User: How can a minibinder cover a helical surface where greasy leucines and methionines lie among charged side chains that are costly to bury? The target is a bacterial twin-arginine translocation pathway signal protein.

Target sequence: MTRREAVLQLATMLGATVVGPRLAAASFDLDLAQTGPFAADIALLDEIGDTILPSSDVPGAKAVGIGPFLAMMMTDCYTADEQVPLRAGLRRLDAEFTERFGTGFVSGSPADRTTYLNELDREQREQRLTQGAGAMPHYFRILKELTILGYFSSEVGATQALRYADVPGGYDGNAPYTRGDRAWFS

Starting binder: SDEEDEKLIKELANKGYNQFKKIKDKRPKSLKDAYRVEQILIKLRKLKYLSKNEEIKKEIKEILIEIRNFLDSFTVGYAIPKYVEPK

A model of the two together, with the target as the first chain:
């Protein structure tokens, strides 16, 4: 496909309403995710995402292409300065997992991956309690929040797994919600 | 020509940005809005990679960062599914 043909194709797609089901199903352009500073990390990102949102009675995050989505977001939507701690975090995650469990994260068991990510999630929560406003979040917080966004923005997440997102906070009443998530309640 | 293609890329990027701004200003917001914005983001990313003009690429990157900031407002507040423990 020539550059001009690709531009004209995008012109047609942007001229049409973006909400069509076929356009929605093509939400991750895997070819463009194969370039940039996170392209080599896609397999790792897939397993991180699938550990956060694993397969159940609905497909997990890996099945919806979460690795390429994370790579795309971190490449295209974060500055070069922000990308440094993200890359360092992925290297730290795999190195620490390997030291503790004897295998890389991708090759680890589901139980070991879950154990380690629970520890990282505790670490990011603790950092958030002591961190000043405006500081860049812990790298795992970024990965977790992007995973949730990518999954629940996918066709699978939006049509099959929304039950997790639709549990009323009022019925469960107890304040796991300590932040302003106004977009979801207003 | 390359100049004509760059002009079209810039016009399309502005169109995508305007579509995003309409959603950003909408009340109330929903997860369908995040999905719609993500579709705009993917197309803007493609336009950025197709451009040969570094200033246009920079402009699109700035739009993409603004979209990221909007999308960040949709995370959190929902319970994340429990991690699976081994049997």
């Amino acid at each position: 496909m020539t550059r001009r043909e690709a531009v004209l194709q995008l012109a047609t797609m942007l001229g049409a309403t973006v909400v069509g089901p076929r356009l929605a199903a093509a939400s991750f352009d895997l070819d463009l995710a194969q370039t940039g500073p996170f392209a080599a990390d896609i397999a790792l990102l897939d397993e991180i995402g699938d550990t956060i949102l694993p397969s159940s009675d609905v497909p997990g995050a890996k099945a919806v292409g979460i690795g390429p989505f994370l790579a795309m977001m971190m490449t295209d939507c974060y500055t070069a300065d922000e990308q440094v701690p993200l890359r360092a975090g992925l290297r730290r995650l795999d190195a620490e997992f390997t030291e503790r469990f004897g295998t890389g994260f991708v090759s680890g068991s589901p139980a070991d991956r879950t154990t380690y990510l629970n520890e990282l999630d505790r670490e990011q929560r603790e950092q958030r309690l002591t961190q000043g406003a405006g500081a860049m979040p812990h790298y795992f917080r970024i990965l977790k929040e992007l995973t949730i966004l990518g999954y629940f923005s996918s066709e699978v997440g939006a049509t099959q797994a929304l039950r997790y997102a639709d549990v009323p906070g009022g019925y469960d009443g107890n304040a796991p919600y300590t932040r302003g998530d106004r977009a979801w309640f207003s | 020509s390359d100049e004509e293609d760059e002009k079209l890329i810039k016009e399309l990027a502005n169109k995508g940005y305007n579509q995003f701004k309409k959603i950003k200003d909408k009340r109330p917001k929903s997860l369908k809005d995040a999905y719609r914005v993500e579709q705009i983001l993917i197309k803007l990313r493609k336009l950025k990679y197709l451009s040969k003009n570094e200033e246009i690429k920079k402009e699109i990157k700035e739009i993409l960062i603004e979209i990221r900031n909007f999308l960040d407002s949709f995370t959190v507040g929902y319970a994340i599914p429990k991690y699976v423990e081994p049997k």

Expert: It has to match nonpolar patches while leaving charges a partner or access to water. Every structure and outcome here is a computed prediction, with no experiment behind it. Each candidate is compared with the reference, the best design so far.

User: Binder L12 touches target A11 and L14, and binder L47 touches target L10. What about L12→I with L47→M?

Expert: Affinity is expected to stay about level. I12 keeps only target A11, while M47 adds target V7, so loss and gain may cancel. The start remains the reference.

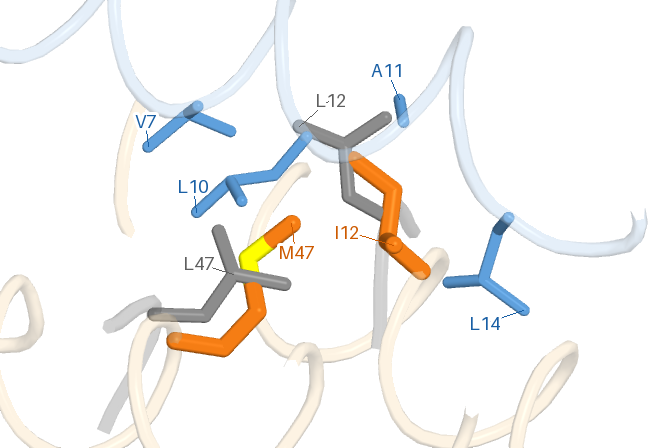
L12→I and L47→M near target V7, L10, A11 and L14, with old side chains gray, new ones orange and target residues blue. In every panel, a dashed line is a polar contact in that particular model; the description keeps to bonds found in a majority of the models.

User: And L8→V with L41→Y? Binder L8 meets target V7, and L41 rests against target M73 and C77.

Expert: This candidate is expected to be a weaker binder and is set aside. It cannot be placed reliably on the target, so contacts offer no explanation.

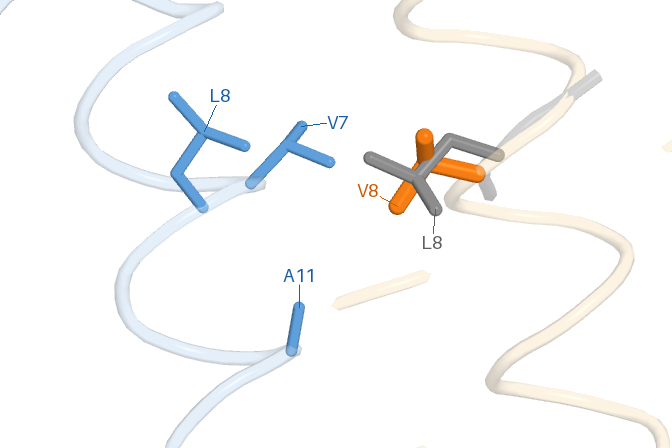
L8→V overlaid on the earlier pose, near target V7, L8 and A11.

User: E38, in the binder's second helix, touches target F69 and hydrogen-bonds to target S153. What does E38→V do?

Expert: It is expected to enhance affinity greatly, giving a new reference. The binder shifts, and V38 sits against target L149 and S153. Removing a carboxylate from partly nonpolar surroundings probably outweighs the lost hydrogen bond.

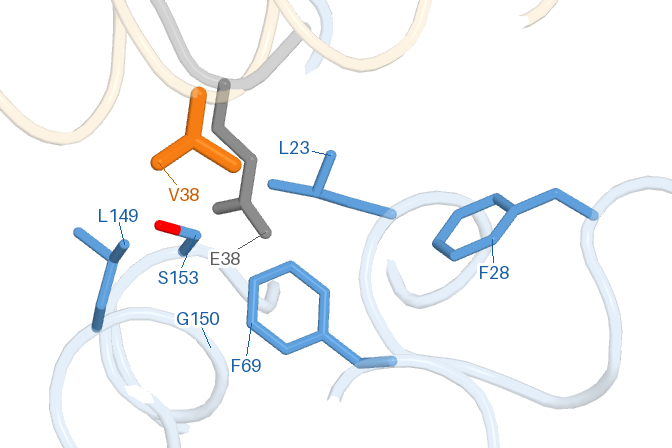
E38→V with target F69, L149 and S153.

User: What about R36→H with D72→I? R36 grazes target T17, and D72, in the third helix, lies near target E145.

Expert: The pair is expected to help and is carried forward. H36 makes no lasting contact, while I72 nestles against target E145 and L146. Trading charge repulsion for nonpolar contact is a plausible reason, though neither swap is tested alone.

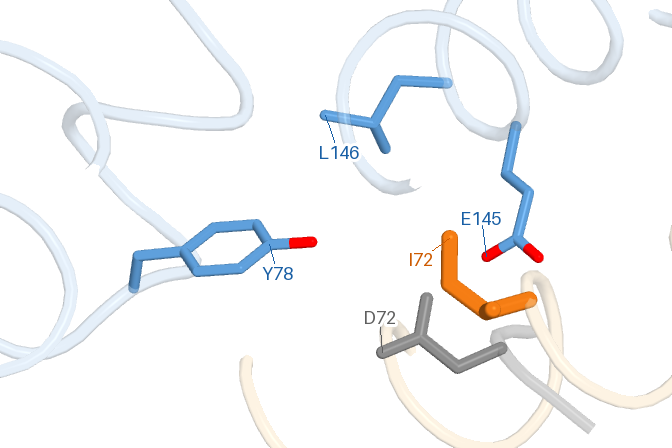
D72→I with target Y78, E145 and L146.

User: Binder K48 forms a salt bridge with target D76, and L71 touches target L149. How do K48→I and L71→I fare?

Expert: Little change in affinity is expected, so the reference stands. I48 only brushes D76 and I71 keeps L149, suggesting that this bridge is dispensable.

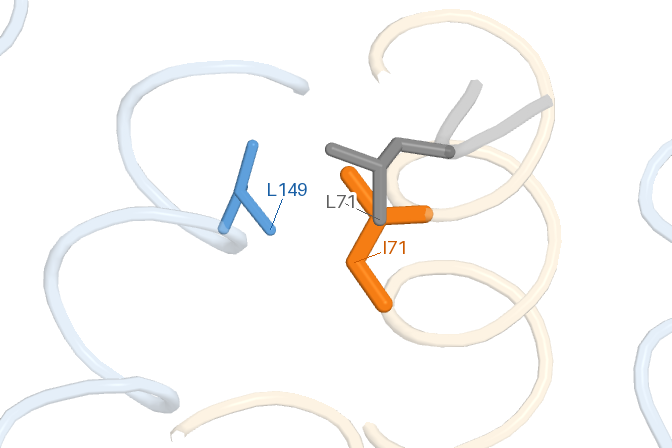
L71→I beside target L149.

User: And Y49→A, L64→R and V84→I? Y49 touches target L32 and hydrogen-bonds to target D76, L64 skims target D76 and C77, and V84 has no stable partner.

Expert: Together they are expected to hurt badly, and are dropped. A49 loses contact, I84 grazes target L162, and R64 bridges to D76 while binder K48 lets go. Losing the aromatic ring or crowding in an arginine could be responsible.

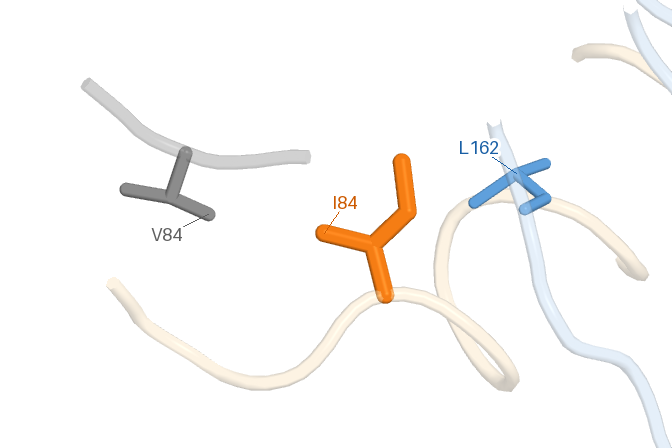
V84→I near target L162, with the old binder overlaid on the new pose.

User: Binder I80 leans on target I148. What about I80→V?

Expert: It is expected to make little difference, and I80 stays. The shorter valine loses the contact, which therefore seems to contribute little.

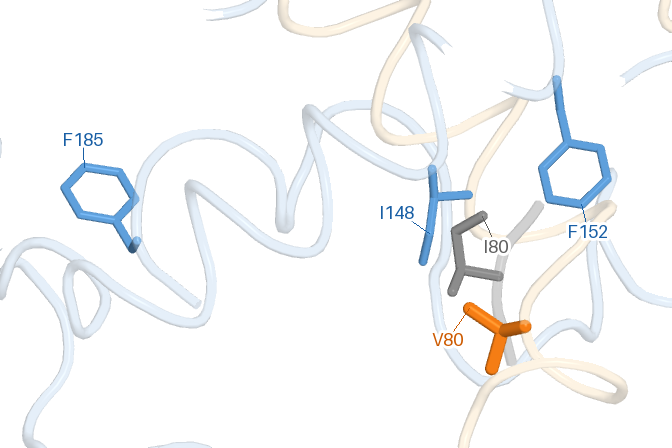
I80→V with target I148, F152 and F185.

User: What of L47→R and V76→L, where the old residues touch target L10 and E145, respectively?

Expert: The candidate is expected to bind about as well as the reference, which is retained. R47 scarcely reaches L10, while L76 keeps E145. Binder Q19 and K43 also lose hydrogen bonds to the target backbone, hinting that this region is forgiving.

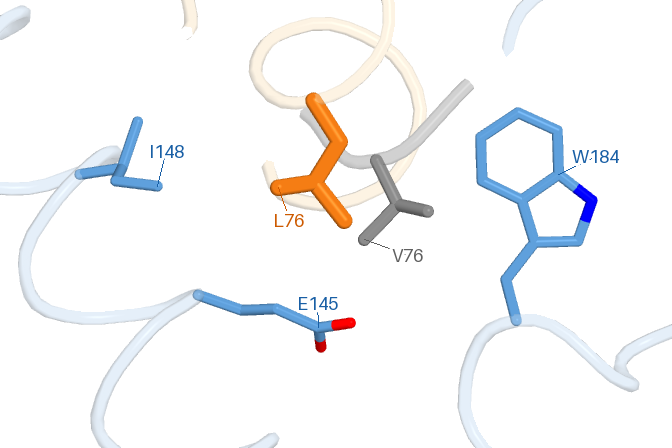
V76→L with target E145, I148 and W184.

User: Consider V38→T, R45→F and P86→V. V38 touches target S153, R45 touches target M72 and bridges to target D76, and P86 has no regular contact.

Expert: These are expected neither to help nor to hurt, and are not kept. T38 hydrogen-bonds to S153, F45 spreads over target M72, M73, D76 and C77, and V86 stays free. The ring's coverage may offset the lost bridge.

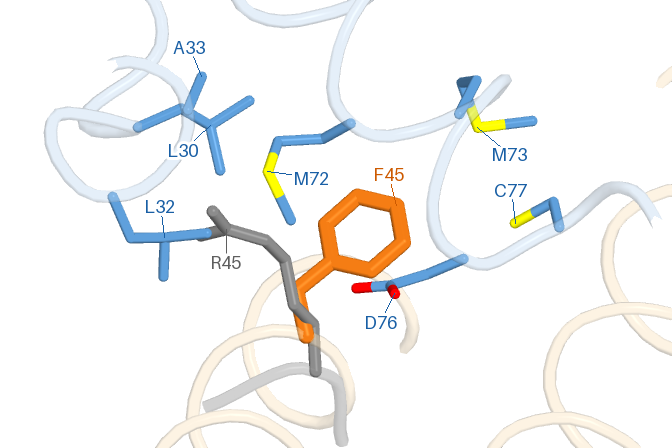
R45→F with target M72, M73, D76 and C77.

User: How about K43→I, K48→Y and R68→K? K43 lies along target L10, M13 and L14, bonding to M13's backbone. K48 pairs with target D76. R68 covers target M73, C77 and Y78, bonds to C77's backbone and bridges to target E82.

Expert: Expected affinity is much the same, leaving the reference in place. I43 and K68 preserve the packing without those polar links, and Y48 makes no persistent contact. Packing may matter more here than the links.

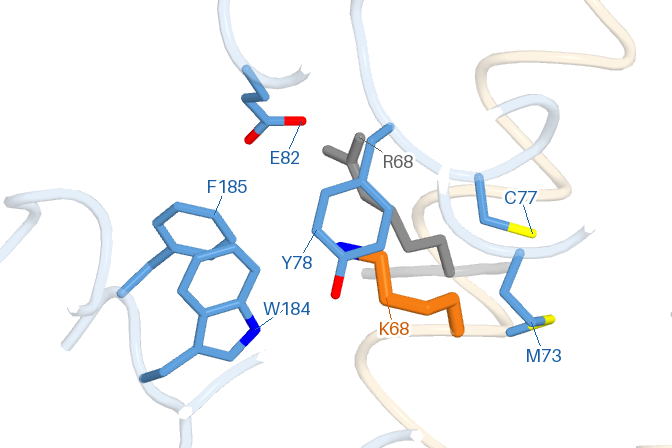
R68→K with target M73, C77, Y78 and E82.

User: And L8→M, R68→Y and E85→T? Binder L8 touches target V7, R68 has those same partners, and E85 has none.

Expert: This is expected to be a much weaker binder and is discarded. M8 adds target L8, and T85 stays free. Y68 hydrogen-bonds to target Y78 and reaches target L146, but binder I72 loses L146 and binder L41 loses target C77. The ring may displace its neighbors. Losing the E82 bridge is an unlikely sole cause, since K68 lacks it too.

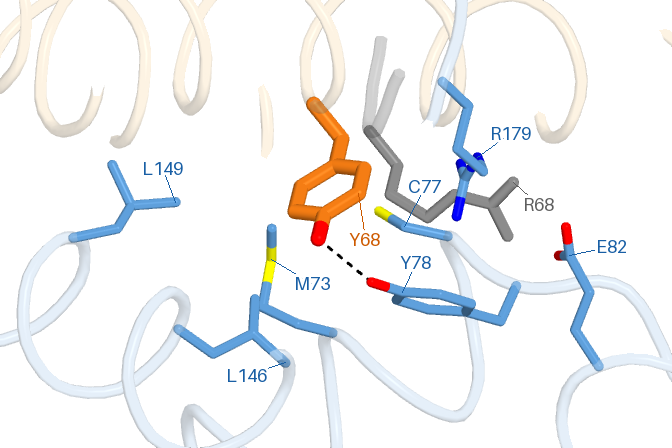
R68→Y with target C77, Y78, E82 and L146.

User: Binder loop residue K52 sits against target R3, another positive charge. What does K52→N do?

Expert: No real change in affinity is expected, and K52 stays. N52 hardly meets R3, so reduced repulsion may balance reduced contact.

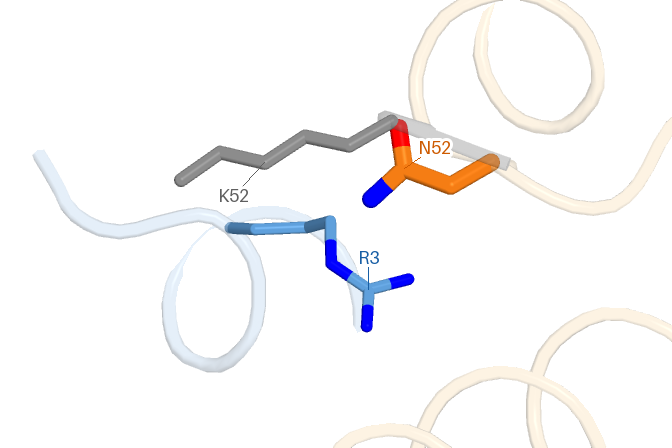
K52→N beside target R3.

User: What about Q19→R with A34→G? Q19 hydrogen-bonds to the backbone of target L14, and A34 brushes target S153.

Expert: The expected effect is neutral, and neither is kept. R19 loses contact while G34 still brushes S153, suggesting that the hydrogen bond is optional.

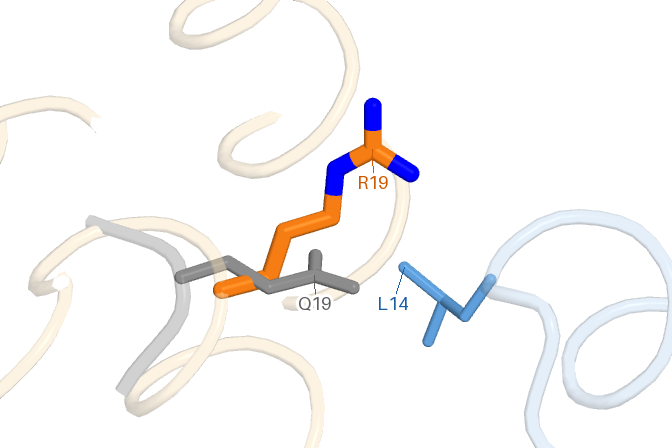
Q19→R beside target L14.

User: Back at K52, against target R3, what about K52→R?

Expert: Affinity is expected to hold steady, so the reference is unchanged. Arginine keeps both the contact and the like charge, which probably explains the tie.

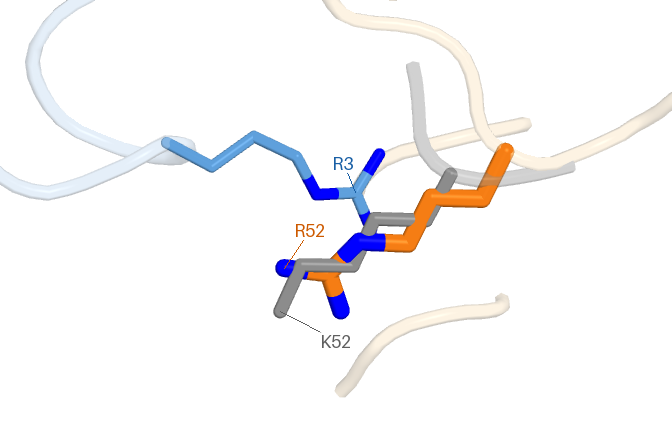
K52→R beside target R3.

User: And I42→K, K43→I and G77→T? I42 touches target M72, K43 lies along target L10, M13 and L14, and G77 has no consistent partner.

Expert: This candidate is expected to be a stronger binder and becomes the reference. K42 keeps M72, I43 covers the same nonpolar patch, and T77 reaches target F185. The binder also shifts, bringing its L31 onto target F152. Added nonpolar contact may explain the gain, but no swap is isolated, and K43→I also appears in a neutral candidate.

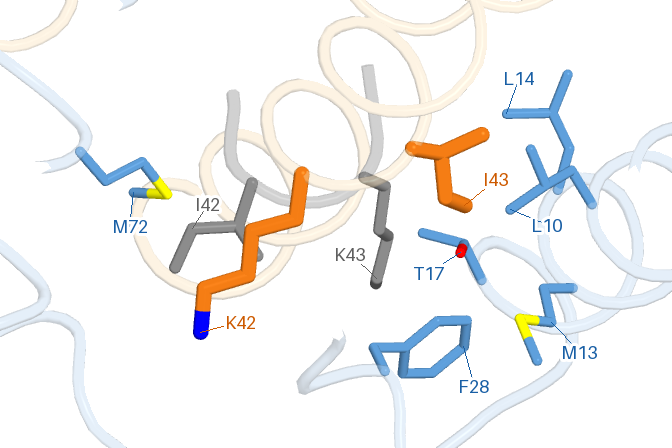
K43→I and I42→K with target L10, M13, L14 and M72.

User: Which design ranks highest, and what does this target want?

Expert: That candidate leads and is expected to be a far stronger binder than the start. It carries R36→H, E38→V, I42→K, K43→I, D72→I and G77→T.

Its sequence: SDEEDEKLIKELANKGYNQFKKIKDKRPKSLKDAYHVVQILKILRKLKYLSKNEEIKKEIKEILIEIRNFLISFTVTYAIPKYVEPK

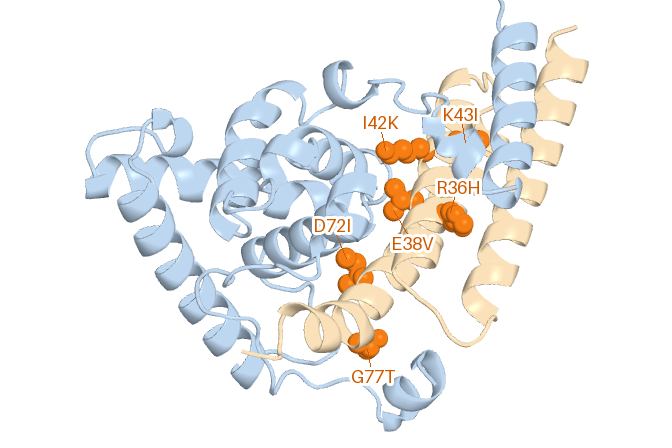
The final complex, with target pale blue, binder pale orange and side chains differing from the start as orange spheres.

The predictions most clearly favor a small, uncharged side chain at binder position 38. From grouped swaps, they also favor a nonpolar residue at 72 beside target E145 and L146, threonine at 77 against target F185, and an aliphatic stretch at 43 along target L10, M13 and L14.

The modelled interface also rests on binder D2, D5 and E6 pairing with target R3, binder L8 on target V7, L41 on target M73 and C77, Y49 on target L32, and a flexible arginine or lysine at 68 over target Y78.

The predictions argue against acids at binder positions 38 and probably 72. With less certainty, because these swaps come bundled with others, they disfavor tyrosine at 41 or 68, alanine at 49, arginine at 64, and valine or methionine at 8.